# Reading a nanobody interface one mutant at a time

The target is a DUF3874 domain-containing protein from Bacteroidaceae.

Target sequence: MEEGVEFEVLVLQQYCEQWLPAKEVTDYTVFKTSQQIQDELSEMVDISINDITFNLLKIGFKIAINPEGKPAWMMQRR

Starting nanobody, numbered sequentially rather than by an antibody scheme: EVQLVESGGGVVQPGGSLRLSCAASGSSISTYALYWYRQAAGIERELIATIFSDGSTAYVDSVKGRFTISRDNSENTMYLQMNSLRAEDTGLYYCAALRFTDDSFREYWGQGTLVTVSS

The two are predicted to dock like this:
């Protein structure tokens, strides 16, 4: 595994430390699309949508349709 | 609209090999990302491998180098080659197909095929 790929995954893992997977939509659910996550991290790393998808699924995050009608990750703050 | 059926599970000794199949029907899986998950007794289902529609793959560390995911779009089937099997690989193996579009999320699951690694 290349060190650059591992670094990008570590940055994503640190991003995810502030969030918990949400299993259902509540008033406390925060939605983030994969594109939003990529954009938020872009100042530090260039991580692909595929790598975001794999790693979030591995951690246990779930997708739902957000209020704007788009697929997004269901999260809640720790 | 997509139905997934796993097969190829069985009982093997440690160090052995198995090849799992995930046959899809109803619609083509060529635009889906395809996933293998496994579930050991009393544990949450865990993702182990994926093959994306562009053919790229990703694996969790515990199976990397031992398992190989592949797809054959002409047969509408995904495979998992499992080598150097260990007791901790024992579990129910599920395939899944996921597709994101701008305005939809499609998710389909199989029923699982049992893999038992025991001496």
């Amino acid at each position: 595994m290349e060190e650059g790929v591992e670094f990008e995954v570590l940055v994503l893992q640190q991003y995810c430390e502030q969030w918990l997977p949400a299993k259902e939509v509540t008033d406390y659910t925060v939605f983030k699309t994969s594109q939003q996550i990529q954009d938020e991290l872009s100042e530090m790393v260039d991580i692909s949508i595929n790598d975001i998808t794999f790693n979030l699924l591995k951690i246990g995050f779930k997708i739902a349709i957000n209020p704007e009608g788009k697929p997004a990750w269901m999260m809640q703050r720790r | 609209e997509v139905q997934l059926v796993e097969s190829g599970g069985g009982v093997v000794q440690p160090g052995g090999s198995l090849r799992l199949s995930c046959a899809a029907s109803g619609s083509s899986i060529s635009t889906y990302a395809l996933y293998w998950y496994r579930q050991a007794a009393g544990i949450e289902r865990e993702l182990i491998a994926t093959i994306f529609s562009d053919g790229s793959t990703a694996y969790v560390d515990s199976v990397k180098g031992r398992f190989t995911i592949s797809r054959d779009n002409s047969e509408n089937t995904m495979y998992l080659q499992m080598n150097s099997l260990r007791a901790e690989d024992t579990g129910l193996y599920y395939c899944a197909a996921l597709r994101f579009t701008d305005d939809s999320f499609r998710e389909y699951w199989g029923q699982g095929t049992l893999v038992t690694v025991s001496s």

All structures and binding outcomes here are computational estimates, and none has been measured.

## 1. D54→N and T101→M

What happens when the binder takes D54→N in CDR2 and T101→M in CDR3? The mutant ranks worse, so the start remains the working design. D54 only grazes target N50, and T101 only grazes target P71. The mutant cannot be placed reliably, and those faint contacts do not explain the loss.

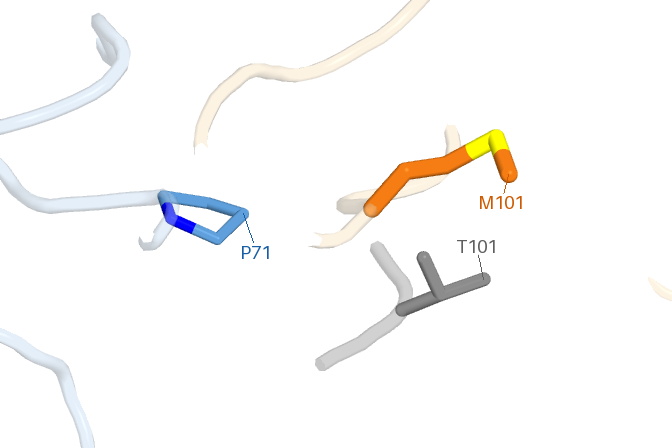
T101→M beside target P71, overlaid on the working design's pose, with the old side chain gray, the new one orange and the target blue. The close-ups each come from a single predicted structure, whose polar contacts are dashed; only those that persist from model to model count as bonds in the text.

## 2. L98→E and F105→Y

How does CDR3 respond to L98→E with F105→Y? The calculation disfavors the pair. Beforehand, L98 brushes target L57 and F105 rests against target I63 and P71; afterward, there is no dependable pose. A charge near the nonpolar L57 could be costly, but this mutant does not separate the two mutations.

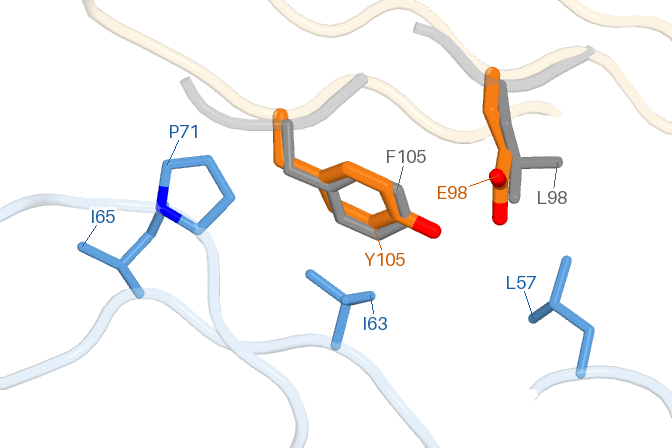
L98→E and F105→Y overlaid on the working design's pose, with target L57, I63, I65 and P71.

## 3. F52→L and D103→T

What about F52→L in CDR2 together with D103→T in CDR3? This mutant is predicted to bind worse. It gives up an aromatic ring lying against target N50 and an acid that skims target G69 and P71. Its own placement is uncertain, and either mutation could be responsible.

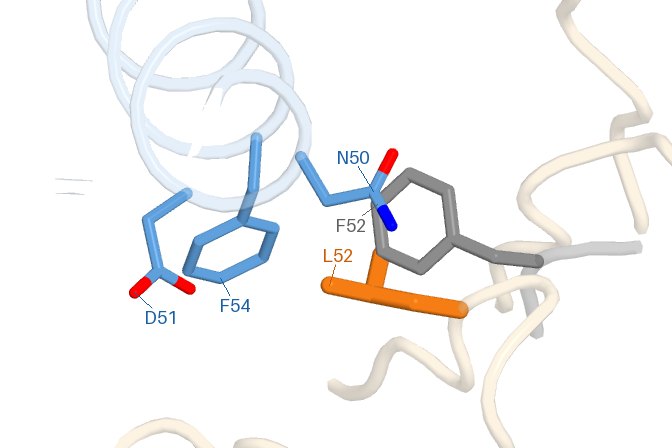
F52→L with target N50, D51 and F54.

## 4. F52→G

What does F52→G do on its own? It ranks worse. Glycine removes the side chain that meets target N50, and no clear binding pose emerges. The lost packing is a likely cause, though a more flexible CDR2 may contribute.

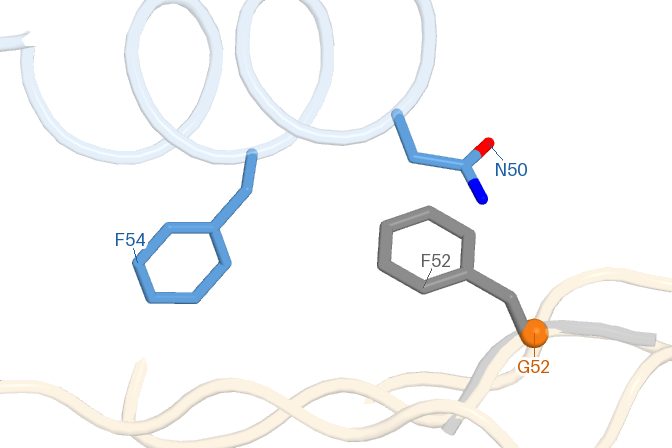
F52→G overlaid on the working design's pose, near target N50 and F54.

## 5. D103→L and F105→V

How do two aliphatic replacements in CDR3, D103→L and F105→V, fare? Together they are disfavored. In the working design, D103 lies at the fringe of target G69 and P71, while F105 sits against target I63 and P71. With no trustworthy model of the new contacts, neither mutation can be singled out.

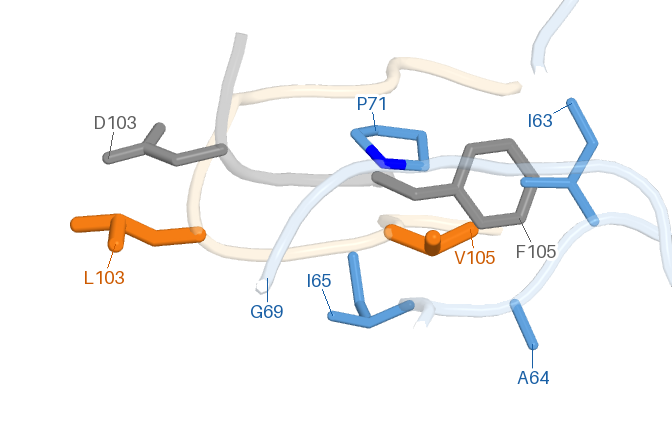
D103→L and F105→V with target I63, A64, I65, G69 and P71.

## 6. Y35→H

What follows from Y35→H in CDR1? The mutant ranks better and becomes the working design. Tyrosine presses against L57 on the target's helix, whereas the smaller histidine hardly reaches it. Less contact can therefore be favorable, perhaps because tyrosine's bulk keeps the rest of the interface from settling.

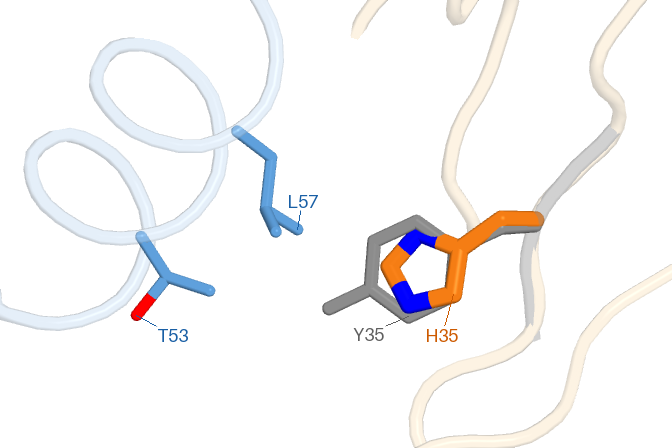
Y35→H with target T53 and L57.

## 7. F52→L

With H35 in place, how does F52→L fare alone? It is predicted to bind far worse. F52 now lies against both N50 and T53 of the target, while the leucine mutant has no reliable pose. Leucine is also hydrophobic, so the ring's broad, flat shape seems to matter.

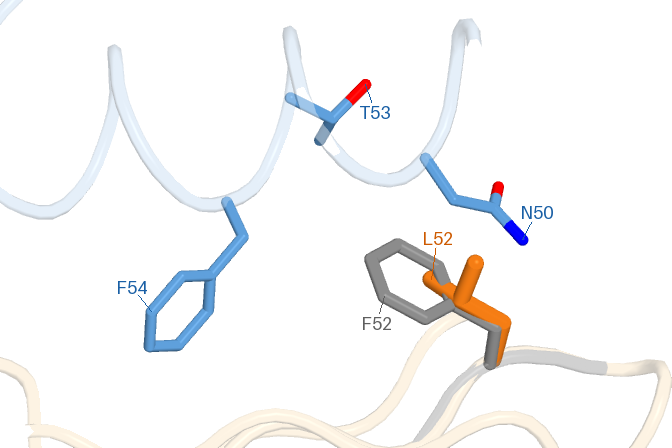
F52→L overlaid on the working design's pose, with target N50, T53 and F54.

## 8. F52→P

What does the calculation make of F52→P? It strongly disfavors the mutant and cannot position it with confidence. Proline's small ring probably cannot cover target N50 and T53 as phenylalanine does, and it also constrains the CDR2 backbone.

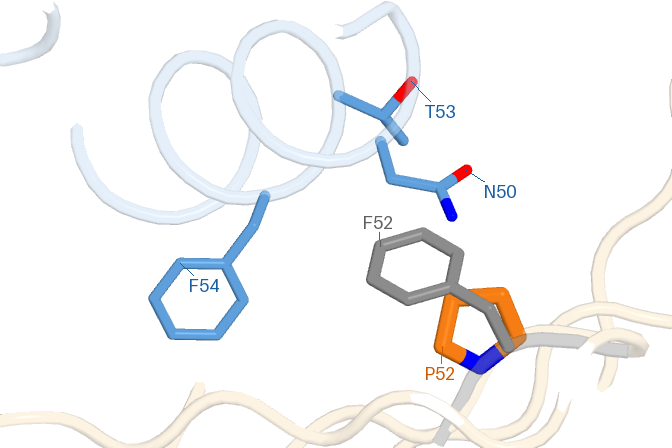
F52→P superimposed on the working design's pose, beside target N50, T53 and F54.

## 9. A58→T

Elsewhere in CDR2, what is the effect of A58→T? The mutant ranks worse. Alanine and threonine both lean on target F54, so the contacts alone do not explain the drop. Threonine's branched, polar side chain may fit awkwardly beside that ring while gaining no new partner.

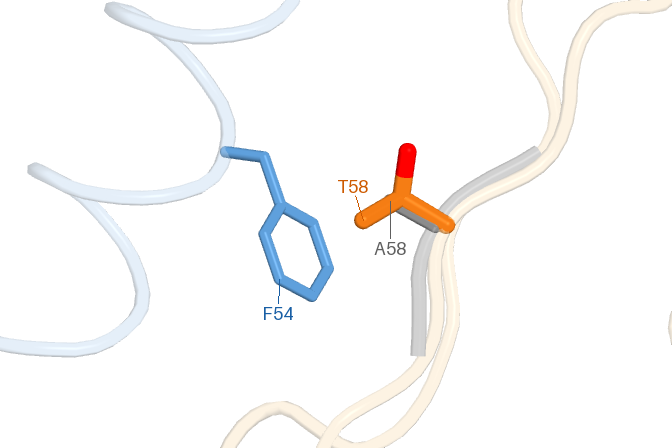
A58→T beside target F54.

## 10. D103→E

How does lengthening a CDR3 acid with D103→E affect the design? The ranking stays about the same, and D103 is kept. Aspartate just brushes target I65, G69 and P71, whereas glutamate forms a salt bridge with target K70. Binder F100 also gains contact with target W73. These additions bring no clear benefit, possibly because ordering flexible charged side chains and displacing their water offsets the attraction.

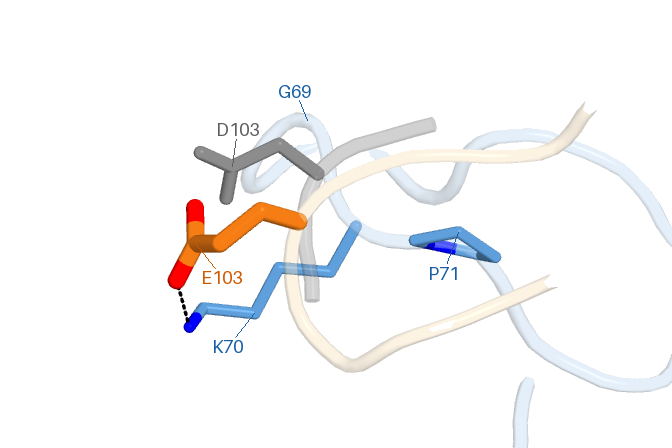
D103→E with target G69, K70 and P71.

## 11. F52→T and T101→I

Where does F52→T in CDR2 with T101→I in CDR3 land? It ranks far worse. The working design has F52 against target N50 and T53, and T101 lightly touching target P71, but the mutant's pose is unresolved. Losing the ring would fit the earlier results, although T101→I may share the blame.

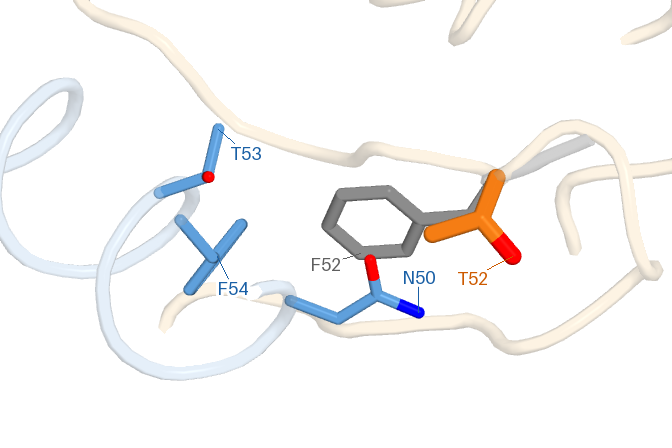
F52→T overlaid on the working design's pose, near target N50, T53 and F54.

## 12. A58→K

What happens when CDR2 takes A58→K? The mutant is predicted to bind better and becomes the working design, now carrying H35 and K58. Alanine meets only target F54. Lysine keeps that contact and extends to target D51, lying against it and forming a salt bridge. It appears to suit both neighbors, with a hydrocarbon stem for the ring and a positive tip for the acid.

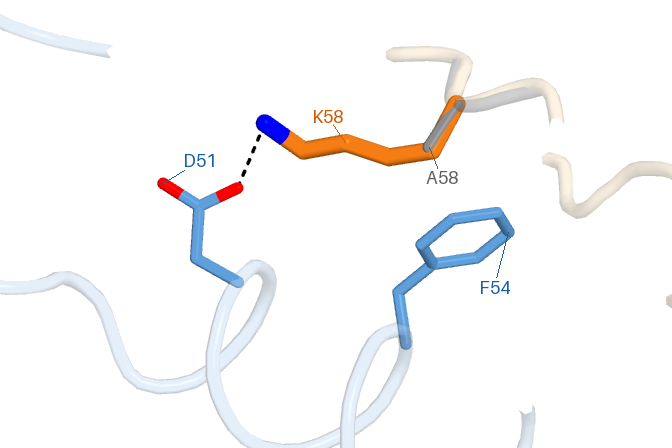
A58→K with target D51 and F54.

## 13. F52→S

In this new background, how does F52→S fare? The calculation disfavors it heavily. The ring that covers target N50 and T53 is gone, and the mutant finds no convincing pose. Serine could in principle hydrogen-bond to these polar residues, but it apparently cannot replace the ring's surface.

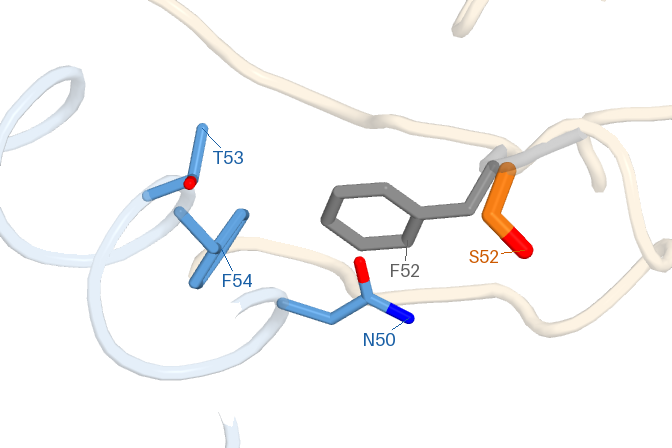
F52→S with target N50, T53 and F54.

## 14. K58→H

What does K58→H in the binder's CDR2 do? The mutant ranks far worse. Histidine still meets target F54, but a hydrogen bond to target D51 replaces lysine's packing and salt bridge there. Since histidine is shorter and mostly uncharged at neutral pH, the result suggests that charge and reach matter here.

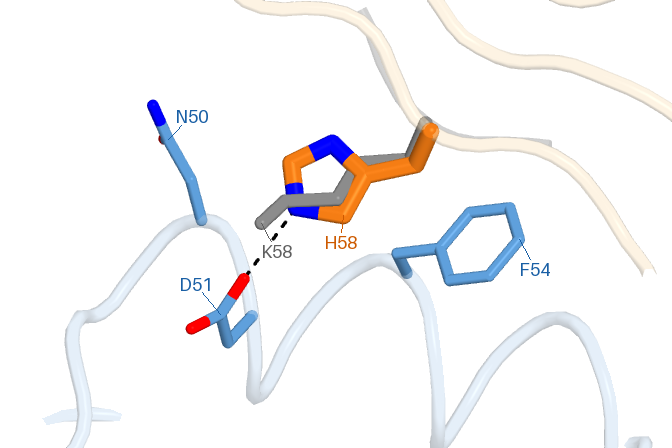
Binder K58→H with target N50, D51 and F54.

## 15. H35→Y and F105→Y

How do two tyrosines, H35→Y in CDR1 and F105→Y in CDR3, compare with the working design? They are predicted to make it bind worse. Y35 restores close contact with target L57, while Y105 keeps target I63 but loses target P71. Binder F52 also loses its contact with target T53. This mutant alone cannot show which mutation carries the cost.

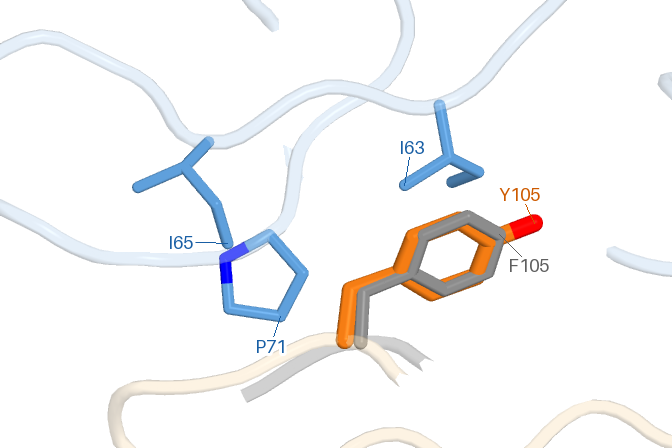
F105→Y with target I63, I65 and P71.

## 16. F105→Y

And what does F105→Y do by itself? It ranks about level with the working design, so F105 stays. Tyrosine again holds target I63 and lets go of P71, at no evident cost. That points to H35→Y as the liability in the previous pair, in agreement with mutant 6.

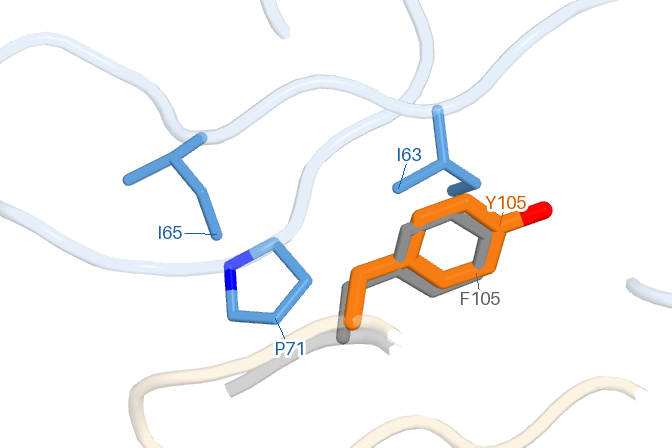
F105→Y beside target I63, I65 and P71.

## 17. F100→V and F105→V

What comes of replacing two CDR3 rings through F100→V and F105→V? The calculation favors the pair, and both join the working design. Just before the change, F100 rests on target T53, away from its starting partners I63 and P71. V100 returns to those partners, while V105 keeps I63 and P71 and adds target A64. Binder L98 no longer sits snugly against target L57.

Compact side chains may share this nonpolar strand surface more easily than two rings. Neither mutation earns the credit alone, and F105→V was part of the disfavored mutant 5, so its context may matter.

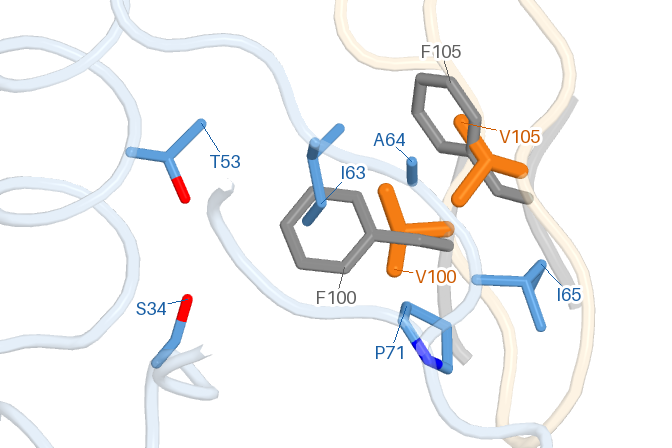
F100→V and F105→V with target S34, T53, I63, A64, I65 and P71.

## 18. H35→I

What is the effect of H35→I in CDR1? Predicted binding is essentially unchanged, and H35 is retained. Both side chains only skim target L57. Their similar ranking despite different chemistry suggests that avoiding tyrosine's bulk matters more than any special property of histidine.

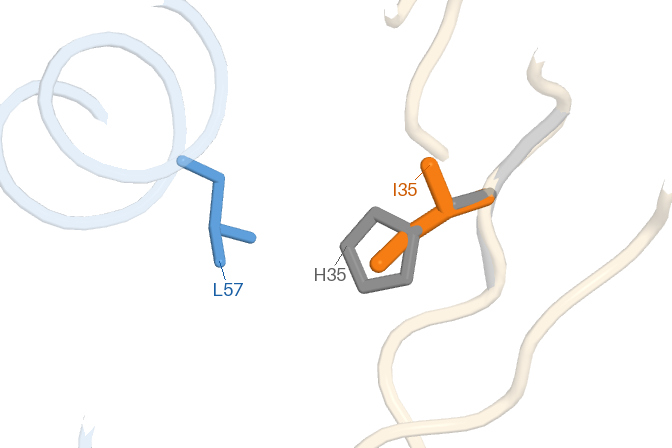
H35→I beside target L57.

## What this target wants from a binder

The best design overall is mutant 17, which carries Y35→H, A58→K, F100→V and F105→V. It ranks far better than the start, and its interface is predicted with confidence.

Final sequence: EVQLVESGGGVVQPGGSLRLSCAASGSSISTYALHWYRQAAGIERELIATIFSDGSTKYVDSVKGRFTISRDNSENTMYLQMNSLRAEDTGLYYCAALRVTDDSVREYWGQGTLVTVSS

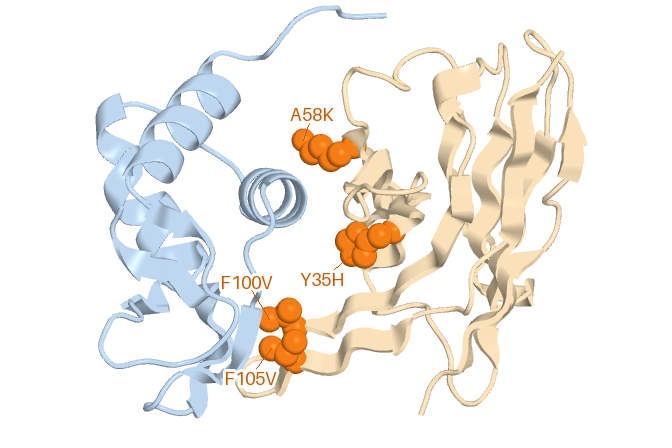
The whole final complex, with the target pale blue, the binder pale orange and the side chains that differ from the start as orange spheres.

Along the target's helix, the predictions favor phenylalanine at binder position 52, against target N50 and T53, and lysine at binder position 58, lying on target F54 and pairing with D51. Binder S56 adds a hydrogen bond to target N50, and binder T50 meets target F54. From the framework, L47 covers target F54, L57 and K58, and V60 also meets that target lysine. These supporting positions are not varied here, so their preferences remain open.

On the target's strands, the predictions favor a compact hydrophobic pair, binder V100 and V105, over the patch formed by target I63, A64 and P71. At binder position 35, histidine and isoleucine serve about equally.

The calculation disfavors tyrosine at binder position 35, threonine or histidine at 58, and every nonaromatic replacement tried at 52. Extra contacts do not always help: the salt bridge to target D51 accompanies better predicted binding, while the one to target K70 leaves it about the same.